# Fitting a minibinder to a Carnobacterium acetyltransferase

Let's begin with an arginine. It sits on a strand of our target, a positive charge at a site otherwise rich in acidic and hydrophobic side chains. The target is ribosomal protein S18-alanine N-acetyltransferase from Carnobacterium.

Target sequence: MSPCNSIKRKIEIAFPESATITSQELYDSAENSYPNGSPWTVESFQTDLETPLAGYALAMKEEEIIGFIGYRHFLGEAEITNFGVRKEYQQQGIATDLLFACLAYLKEQGMRQLFLEVRSSNQAARRLYQKIGLVEVDVRKNYYHNPVEDAIVMQYMEQVEE

Our starting minibinder, 94 residues long: MTLPEKILEALQNDPNVKEVKSPEPGIFEFKLFHFTIGVELDGDEVYASDSHEGASESNQEFVARQIEVLQESKPKVVLNLLTDLTRMLGYMQR

Predicted starting complex, target first:
């Protein structure tokens, strides 16, 4: 059963086994999600899908990947490694829905904390992550290239009542 | 670049990693906080080890389990797994 937005778009969020995802599907979605095309090659996505700690949350419309989060989770420590939503579907709350669903899933799997990095200039993403409950905890100087730019390290911590 | 060359470059550029040594392509040793990590790619097999001085018990468990994952993996994913190890352990030091 989908929320009322899905009545018109039929968008589902799933956490499929990596073996059922093709690297080409991820690449095609990423190519359409970023201003300068996919940050990873098809081969890089393939290697990532074969990496033991890797997982993906997918936003699907019919059989098309319209958004995705690549993540790692090991012994309660998690990281988001890749995050994209196709241009046509941006500004419709899908990124927010994906991120909430991914965090909920990882909490169910025992996650205690999650980290990510974001370009310092990406105000939209930083605001989104802050709204979700991540806090900025560090700066990695000159971490990104083309162009050179600092990364902001952001952390989500599972709340402890103590 | 070959896989050994990609791994060496990544280790040399990782701010958490110190004292990178690679006496032959596919053989690596480096310092990661309280750990000395060794990795060898040999055909389709991966050999990995760690030693440490003064690491916390939780860090010791995390690294030991990551070493187990590395040893059960194919060389093609080693760069990703090493990146996972250095980044996640780095976050744990905060």
């Amino acid at each position: 059963m989908s929320p009322c937005n899905s009545i018109k778009r039929k968008i589902e969020i799933a956490f499929p086994e990596s073996a059922t995802i093709t690297s080409q599907e991820l690449y095609d979605s990423a190519e359409n999600s970023y201003p300068n095309g996919s940050p990873w090659t098809v081969e890089s996505f393939q290697t990532d899908l074969e990496t033991p700690l890797a997982g993906y949350a997918l936003a699907m419309k019919e059989e098309e990947i319209i958004g995705f989060i690549g993540y790692r989770h090991f012994l309660g420590e998690a990281e988001i490694t890749n995050f994209g939503v196709r241009k046509e579907y941006q500004q419709q709350g899908i990124a927010t829905d994906l991120l909430f669903a991914c965090l909920a899933y990882l909490k169910e799997q025992g996650m205690r904390q999650l980290f990510l990095e974001v370009r310092s200039s990406n105000q939209a993403a930083r605001r989104l992550y802050q709204k979700i409950g991540l806090v900025e905890v560090d700066v990695r100087k000159n971490y990104y290239h083309n162009p050179v730019e600092d990364a902001i390290v952001m952390q989500y911590m599972e709340q402890v009542e103590e | 670049m070959t896989l050994p060359e990609k791994i060496l470059e990544a280790l040399q550029n990782d701010p958490n990693v110190k004292e990178v040594k690679s006496p032959e392509p596919g053989i690596f040793e480096f310092k990661l906080f309280h750990f000395t990590i060794g990795v060898e790619l040999d055909g389709d097999e991966v050999y990995a080890s760690d030693s440490h001085e003064g690491a916390s018990e939780s860090n010791q468990e995390f690294v030991a389990r990551q070493i187990e994952v590395l040893q059960e993996s194919k060389p093609k994913v080693v760069l990703n797994l090493l990146t996972d190890l250095t980044r996640m352990l780095g976050y744990m030091q905060r």

The arginine is the target's Arg72, and the binder's third helix runs across it, while the second helix covers the target's Phe74. The structures here are all models, so every effect on binding is a prediction rather than a measurement. We compare each variant with the working design, the best one so far.

## K76P

We first put proline in place of the binder's Lys76, a third-helix residue that forms a salt bridge with the target's Glu50. The variant underperforms in silico. Proline only grazes the target's Thr47, and losing the charge pair is the likely cost.

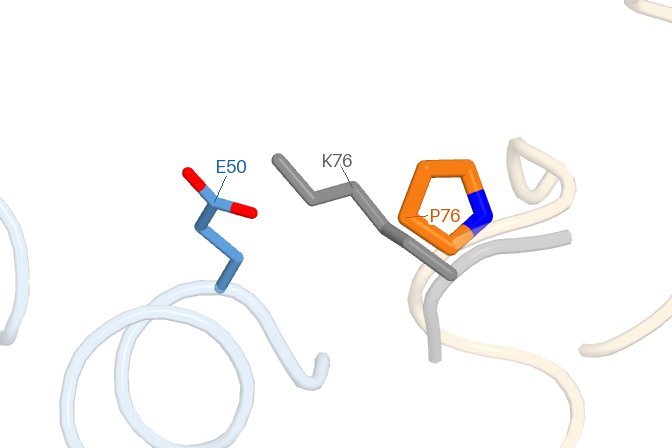
K76P beside target Glu50, with the old side chain gray, the new one orange and the target residue blue. Dashes in these pictures mark polar contacts in a single prediction; the text follows the consensus of the predictions, so the two can differ.

## N80H

A turn along the helix, Asn80 rests against the target's Thr51 and hydrogen-bonds to it. With histidine here, we expect a much weaker binder. The model cannot place this variant reliably, so we can only suspect that the ring fits poorly.

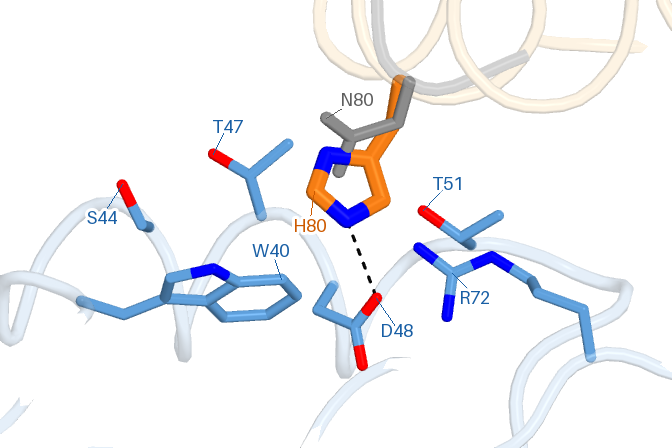
N80H, with target residues including Thr47, Asp48 and Thr51.

## N80E

What about glutamate for that same asparagine, the partner of target Thr51? It also underperforms badly in silico, again without a dependable pose. Both replacements are larger than asparagine, which suggests a preference for a compact hydrogen-bonding group.

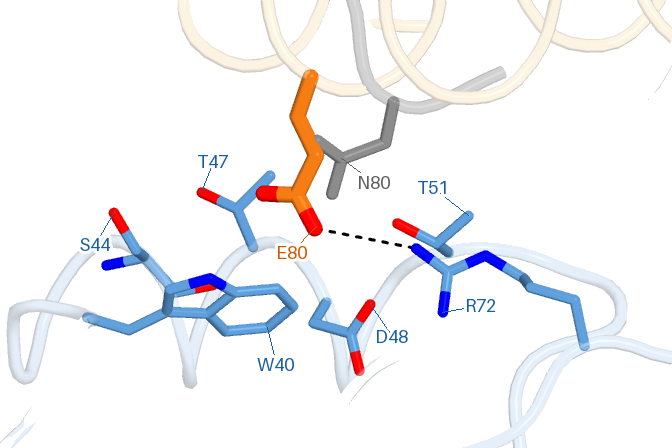
N80E, with target residues including Asp48, Thr51 and Arg72.

## R87L

Next, leucine replaces the binder's Arg87, which forms salt bridges with the target's Glu79 and Glu117 and a hydrogen bond with its Tyr143. The prediction is a far weaker binder. Leucine hardly reaches the glutamates, and this acidic patch probably needs a long, positive partner.

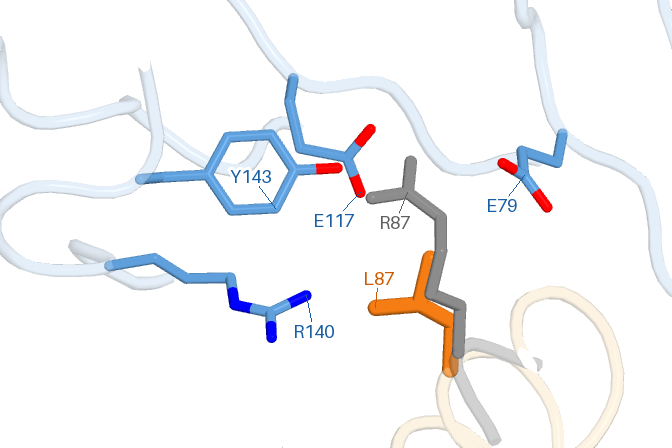
R87L among target Glu79, Glu117, Arg140 and Tyr143.

## D84W

Now we reach our opening arginine. The binder's Asp84, midway along the third helix, pairs with target Arg72 and touches Leu53, though it lies near the like-charged Glu79. Changing it to tryptophan makes the design underperform severely in silico. No trustworthy arrangement emerges; added bulk and lost charge are both plausible causes.

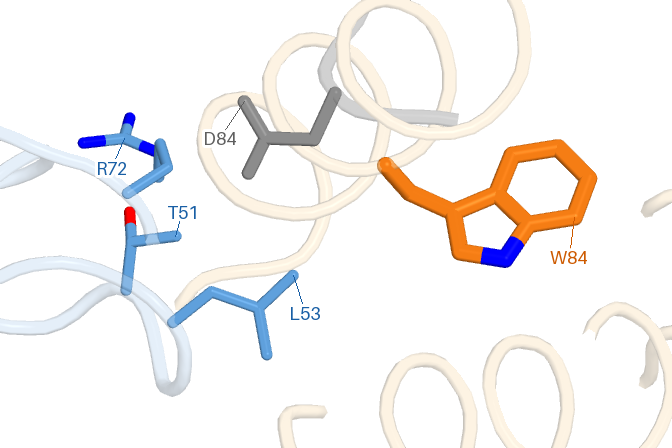
D84W overlaid on the earlier design's pose, with target Thr51, Leu53 and Arg72.

## M88R

One turn further, the binder's Met88 also leans on target Arg72. Make it arginine, and the variant is expected to be a much weaker binder. It gains contact with the target's Ala78 and a salt bridge to Glu79, but packing elsewhere on the target's Leu53, Leu75 and Glu77 is lost. The new charge pair may come at the expense of overall fit.

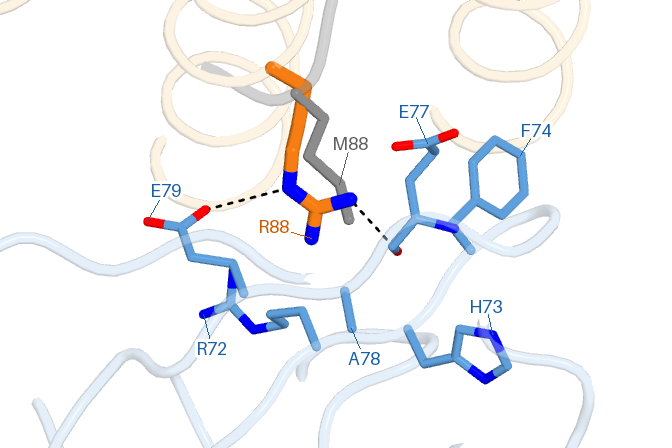
M88R, with target residues including Arg72, Ala78 and Glu79.

## L81A

Leu81, on the third helix, lies against the target's Thr51, Pro52 and Leu53. Trimming it to alanine leaves performance in silico about level. Alanine merely brushes Thr51, so the leucine's packing apparently contributes little. With nothing gained, Leu81 stays.

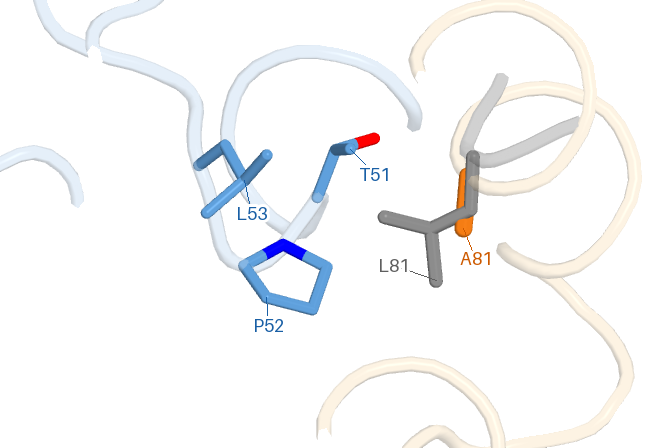
L81A facing target Thr51, Pro52 and Leu53.

## M88H

We return to Met88, against target Arg72, and try histidine. This variant underperforms by a wide margin in silico. The ring meets the target's Ala78 and hydrogen-bonds to Glu79, while the binder's Asn80 loses its packing against target Thr51. As with arginine, a polar link to Glu79 seems a poor trade.

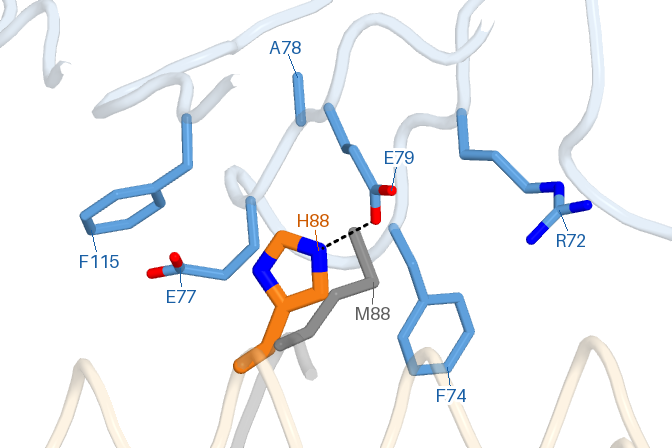
M88H, with target residues including Arg72, Phe74, Ala78 and Glu79.

## V77A

Early in the third helix, Val77 nestles against the target's Glu50 and Thr51. Its alanine variant is expected to be a far weaker binder. The pose is too uncertain to read, but valine's branched side chain may help seat this end of the helix.

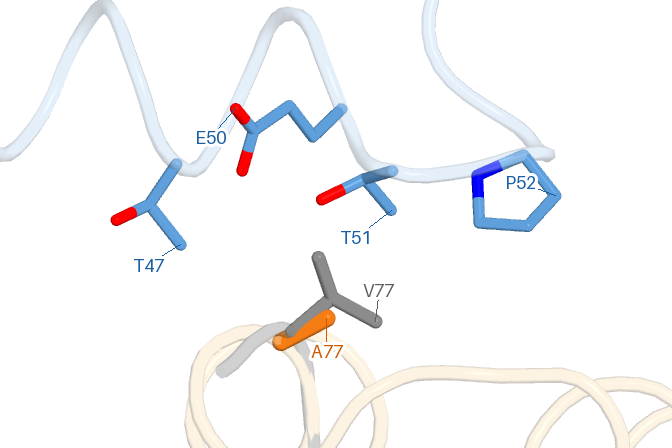
V77A near target Thr47, Glu50, Thr51 and Pro52.

## M92L

At the helix's other end, Met92 touches the target's Glu77. A leucine here performs much like the working design in silico. It keeps that contact, which may explain the tolerance despite some losses elsewhere. We retain methionine.

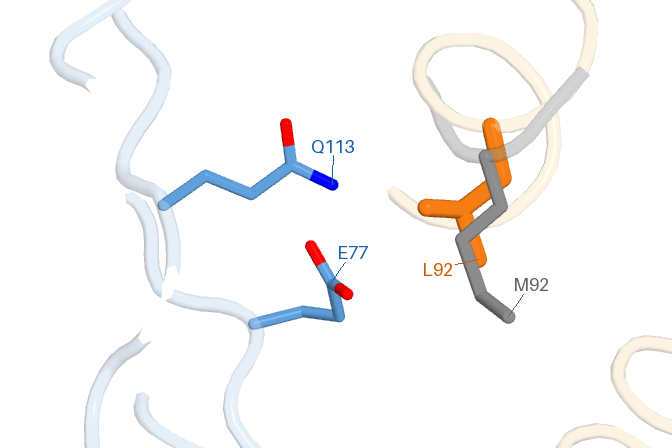
M92L with target Glu77 and Gln113.

## R65M

Over on the second helix, Arg65 lies across the target's Phe74 and Leu75. The mutation to methionine gives what we expect to be a weaker binder. Methionine touches the same residues, so local contacts don't explain it. Losses elsewhere may matter, including the packing of binder Phe62 against target Glu77.

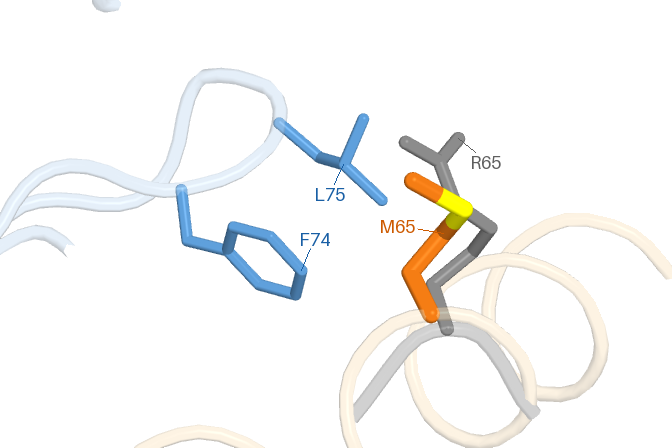
R65M against target Phe74 and Leu75.

## D84Q

Back at Asp84, the salt-bridge partner of target Arg72, we substitute glutamine. In silico, it underperforms. Glutamine still touches Arg72, but the salt bridge and the contact with target Leu53 are gone. Taken with tryptophan, this suggests the negative charge is useful even near the target's Glu79.

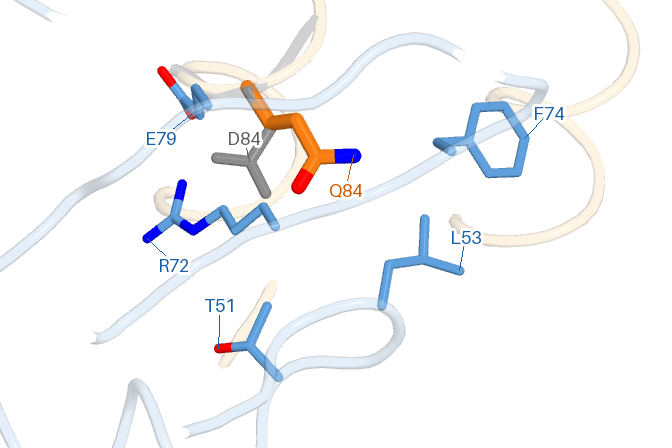
D84Q, with target residues including Leu53, Arg72 and Glu79.

## S73D

The binder's Ser73, in the loop before the third helix, only skims the target's Pro52. With aspartate there, a much weaker binder is expected. The model finds no convincing placement. Repulsion from the target's Glu50 or a disturbed loop could be responsible, but the contacts can't tell us.

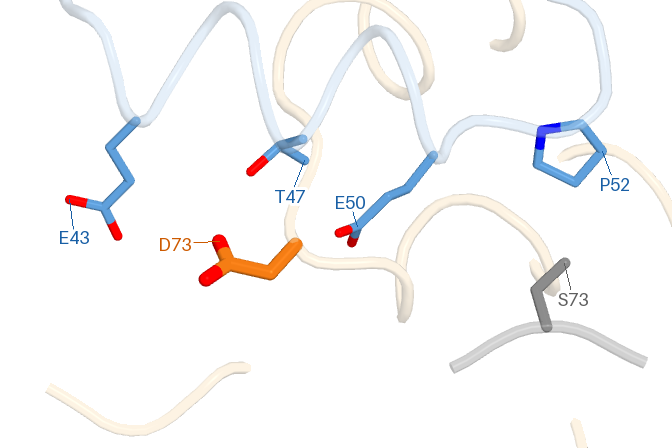
S73D superimposed on the earlier design's pose, with target Glu43, Thr47, Glu50 and Pro52.

## Y91L

Late in the third helix, Tyr91 contacts the target's Phe115 and Val153 and hydrogen-bonds to Glu117. Swapping in leucine makes the design underperform heavily in silico. Those hydrophobic contacts survive, but the hydrogen bond disappears and packing shifts elsewhere. Tyrosine's hydroxyl and reach probably both count.

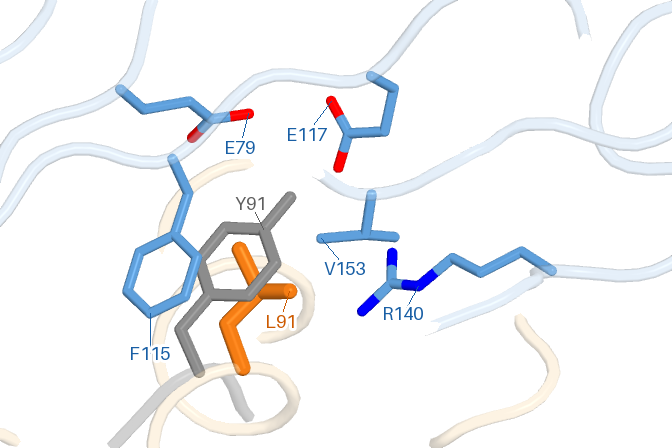
Y91L, with target residues including Phe115, Glu117 and Val153.

## M88F

Now phenylalanine takes the place of Met88, next to target Arg72. The variant outperforms the working design in silico, and we carry it forward. The ring keeps Arg72 and extends to the target's Glu77, Ala78 and Glu79. Charged side chains have nonpolar stems, and a hydrophobic ring plausibly fits against them better than arginine or histidine does, while covering more than methionine.

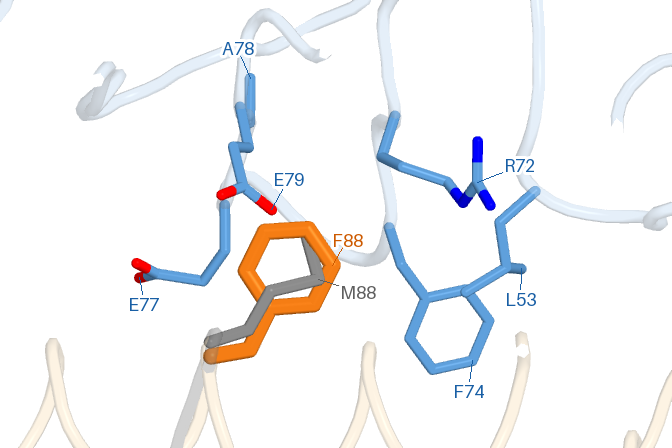
M88F, with target residues including Arg72, Glu77, Ala78 and Glu79.

## Q66F

With Phe88 in place, we change Gln66, a second-helix neighbor of the target's Phe74, to phenylalanine. This is expected to be a stronger binder, and it becomes the working design. The new ring touches both Phe74 and Leu53 of the target, probably matching that hydrophobic patch better than a polar amide.

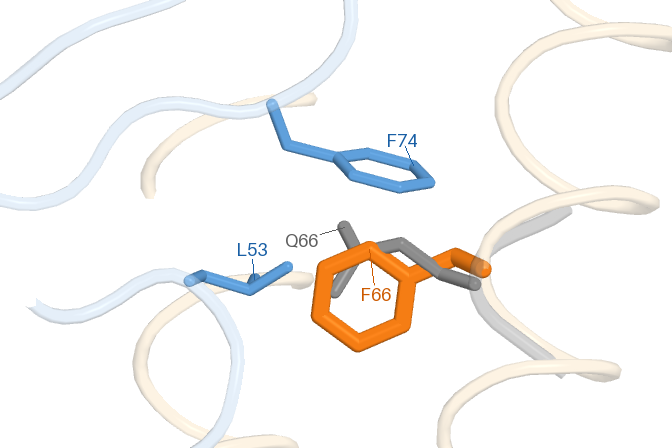
Q66F with target Leu53 and Phe74.

## R65E

Suppose we reverse the charge of Arg65, which rests on target Phe74 and Leu75, by making it glutamate. Predicted binding is essentially unchanged, so arginine stays. Glutamate keeps both contacts. Recalling methionine, we might infer that this position prefers a charged side chain of either sign.

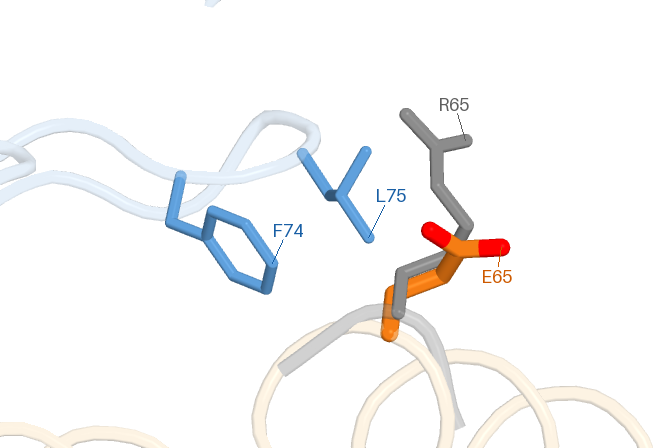
R65E beside target Phe74 and Leu75.

## F62L

Also on the second helix, Phe62 spans the target's Phe74, Leu75 and Glu77. The leucine variant underperforms the working design in silico. It holds Phe74 and Leu75 but loses Glu77, and extra packing by the binder's Phe88 and Tyr91 apparently doesn't make up for the missing ring.

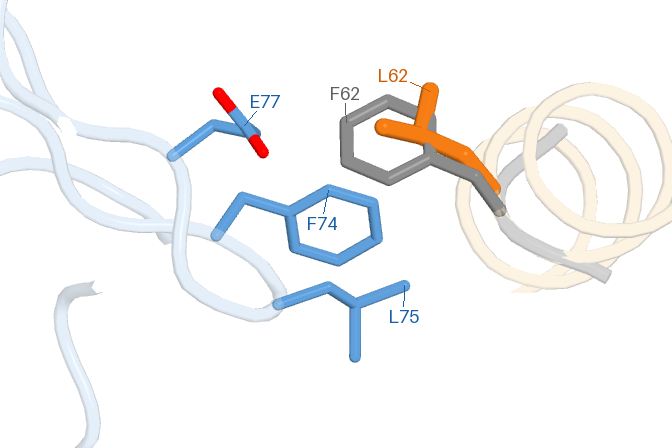
F62L with target Phe74, Leu75 and Glu77.

## What this target wants

The best design overall carries M88F and Q66F. It is expected to be a far stronger binder than the start, and its interface is modeled with confidence.

Final sequence: MTLPEKILEALQNDPNVKEVKSPEPGIFEFKLFHFTIGVELDGDEVYASDSHEGASESNQEFVARFIEVLQESKPKVVLNLLTDLTRFLGYMQR

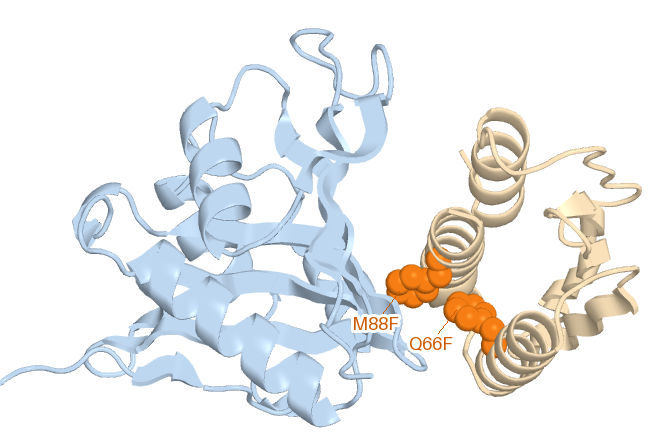
The final complex, with the target pale blue, the binder pale orange and the Q66F and M88F side chains as orange spheres.

So what do we take home? The predictions favor phenylalanine at binder positions 62 and 66, around the target's Phe74, and at 88, beside its Arg72. They also favor specific polar partners on the binder: Asp84 for target Arg72, Arg87 for Glu79 and Glu117, Tyr91 for Glu117, Lys76 for Glu50, and Asn80 for Thr51, with the binder's Val77 packed alongside.

The models leave the binder some freedom, accepting alanine at 81, leucine at 92 and glutamate, though not methionine, at 65. They argue against arginine or histidine at 88, larger residues at 80 or 84, aspartate at 73, and shortening 62, 77, 87 or 91. In these predictions, the gains come from adding aromatic packing while leaving the existing charge pairs in place.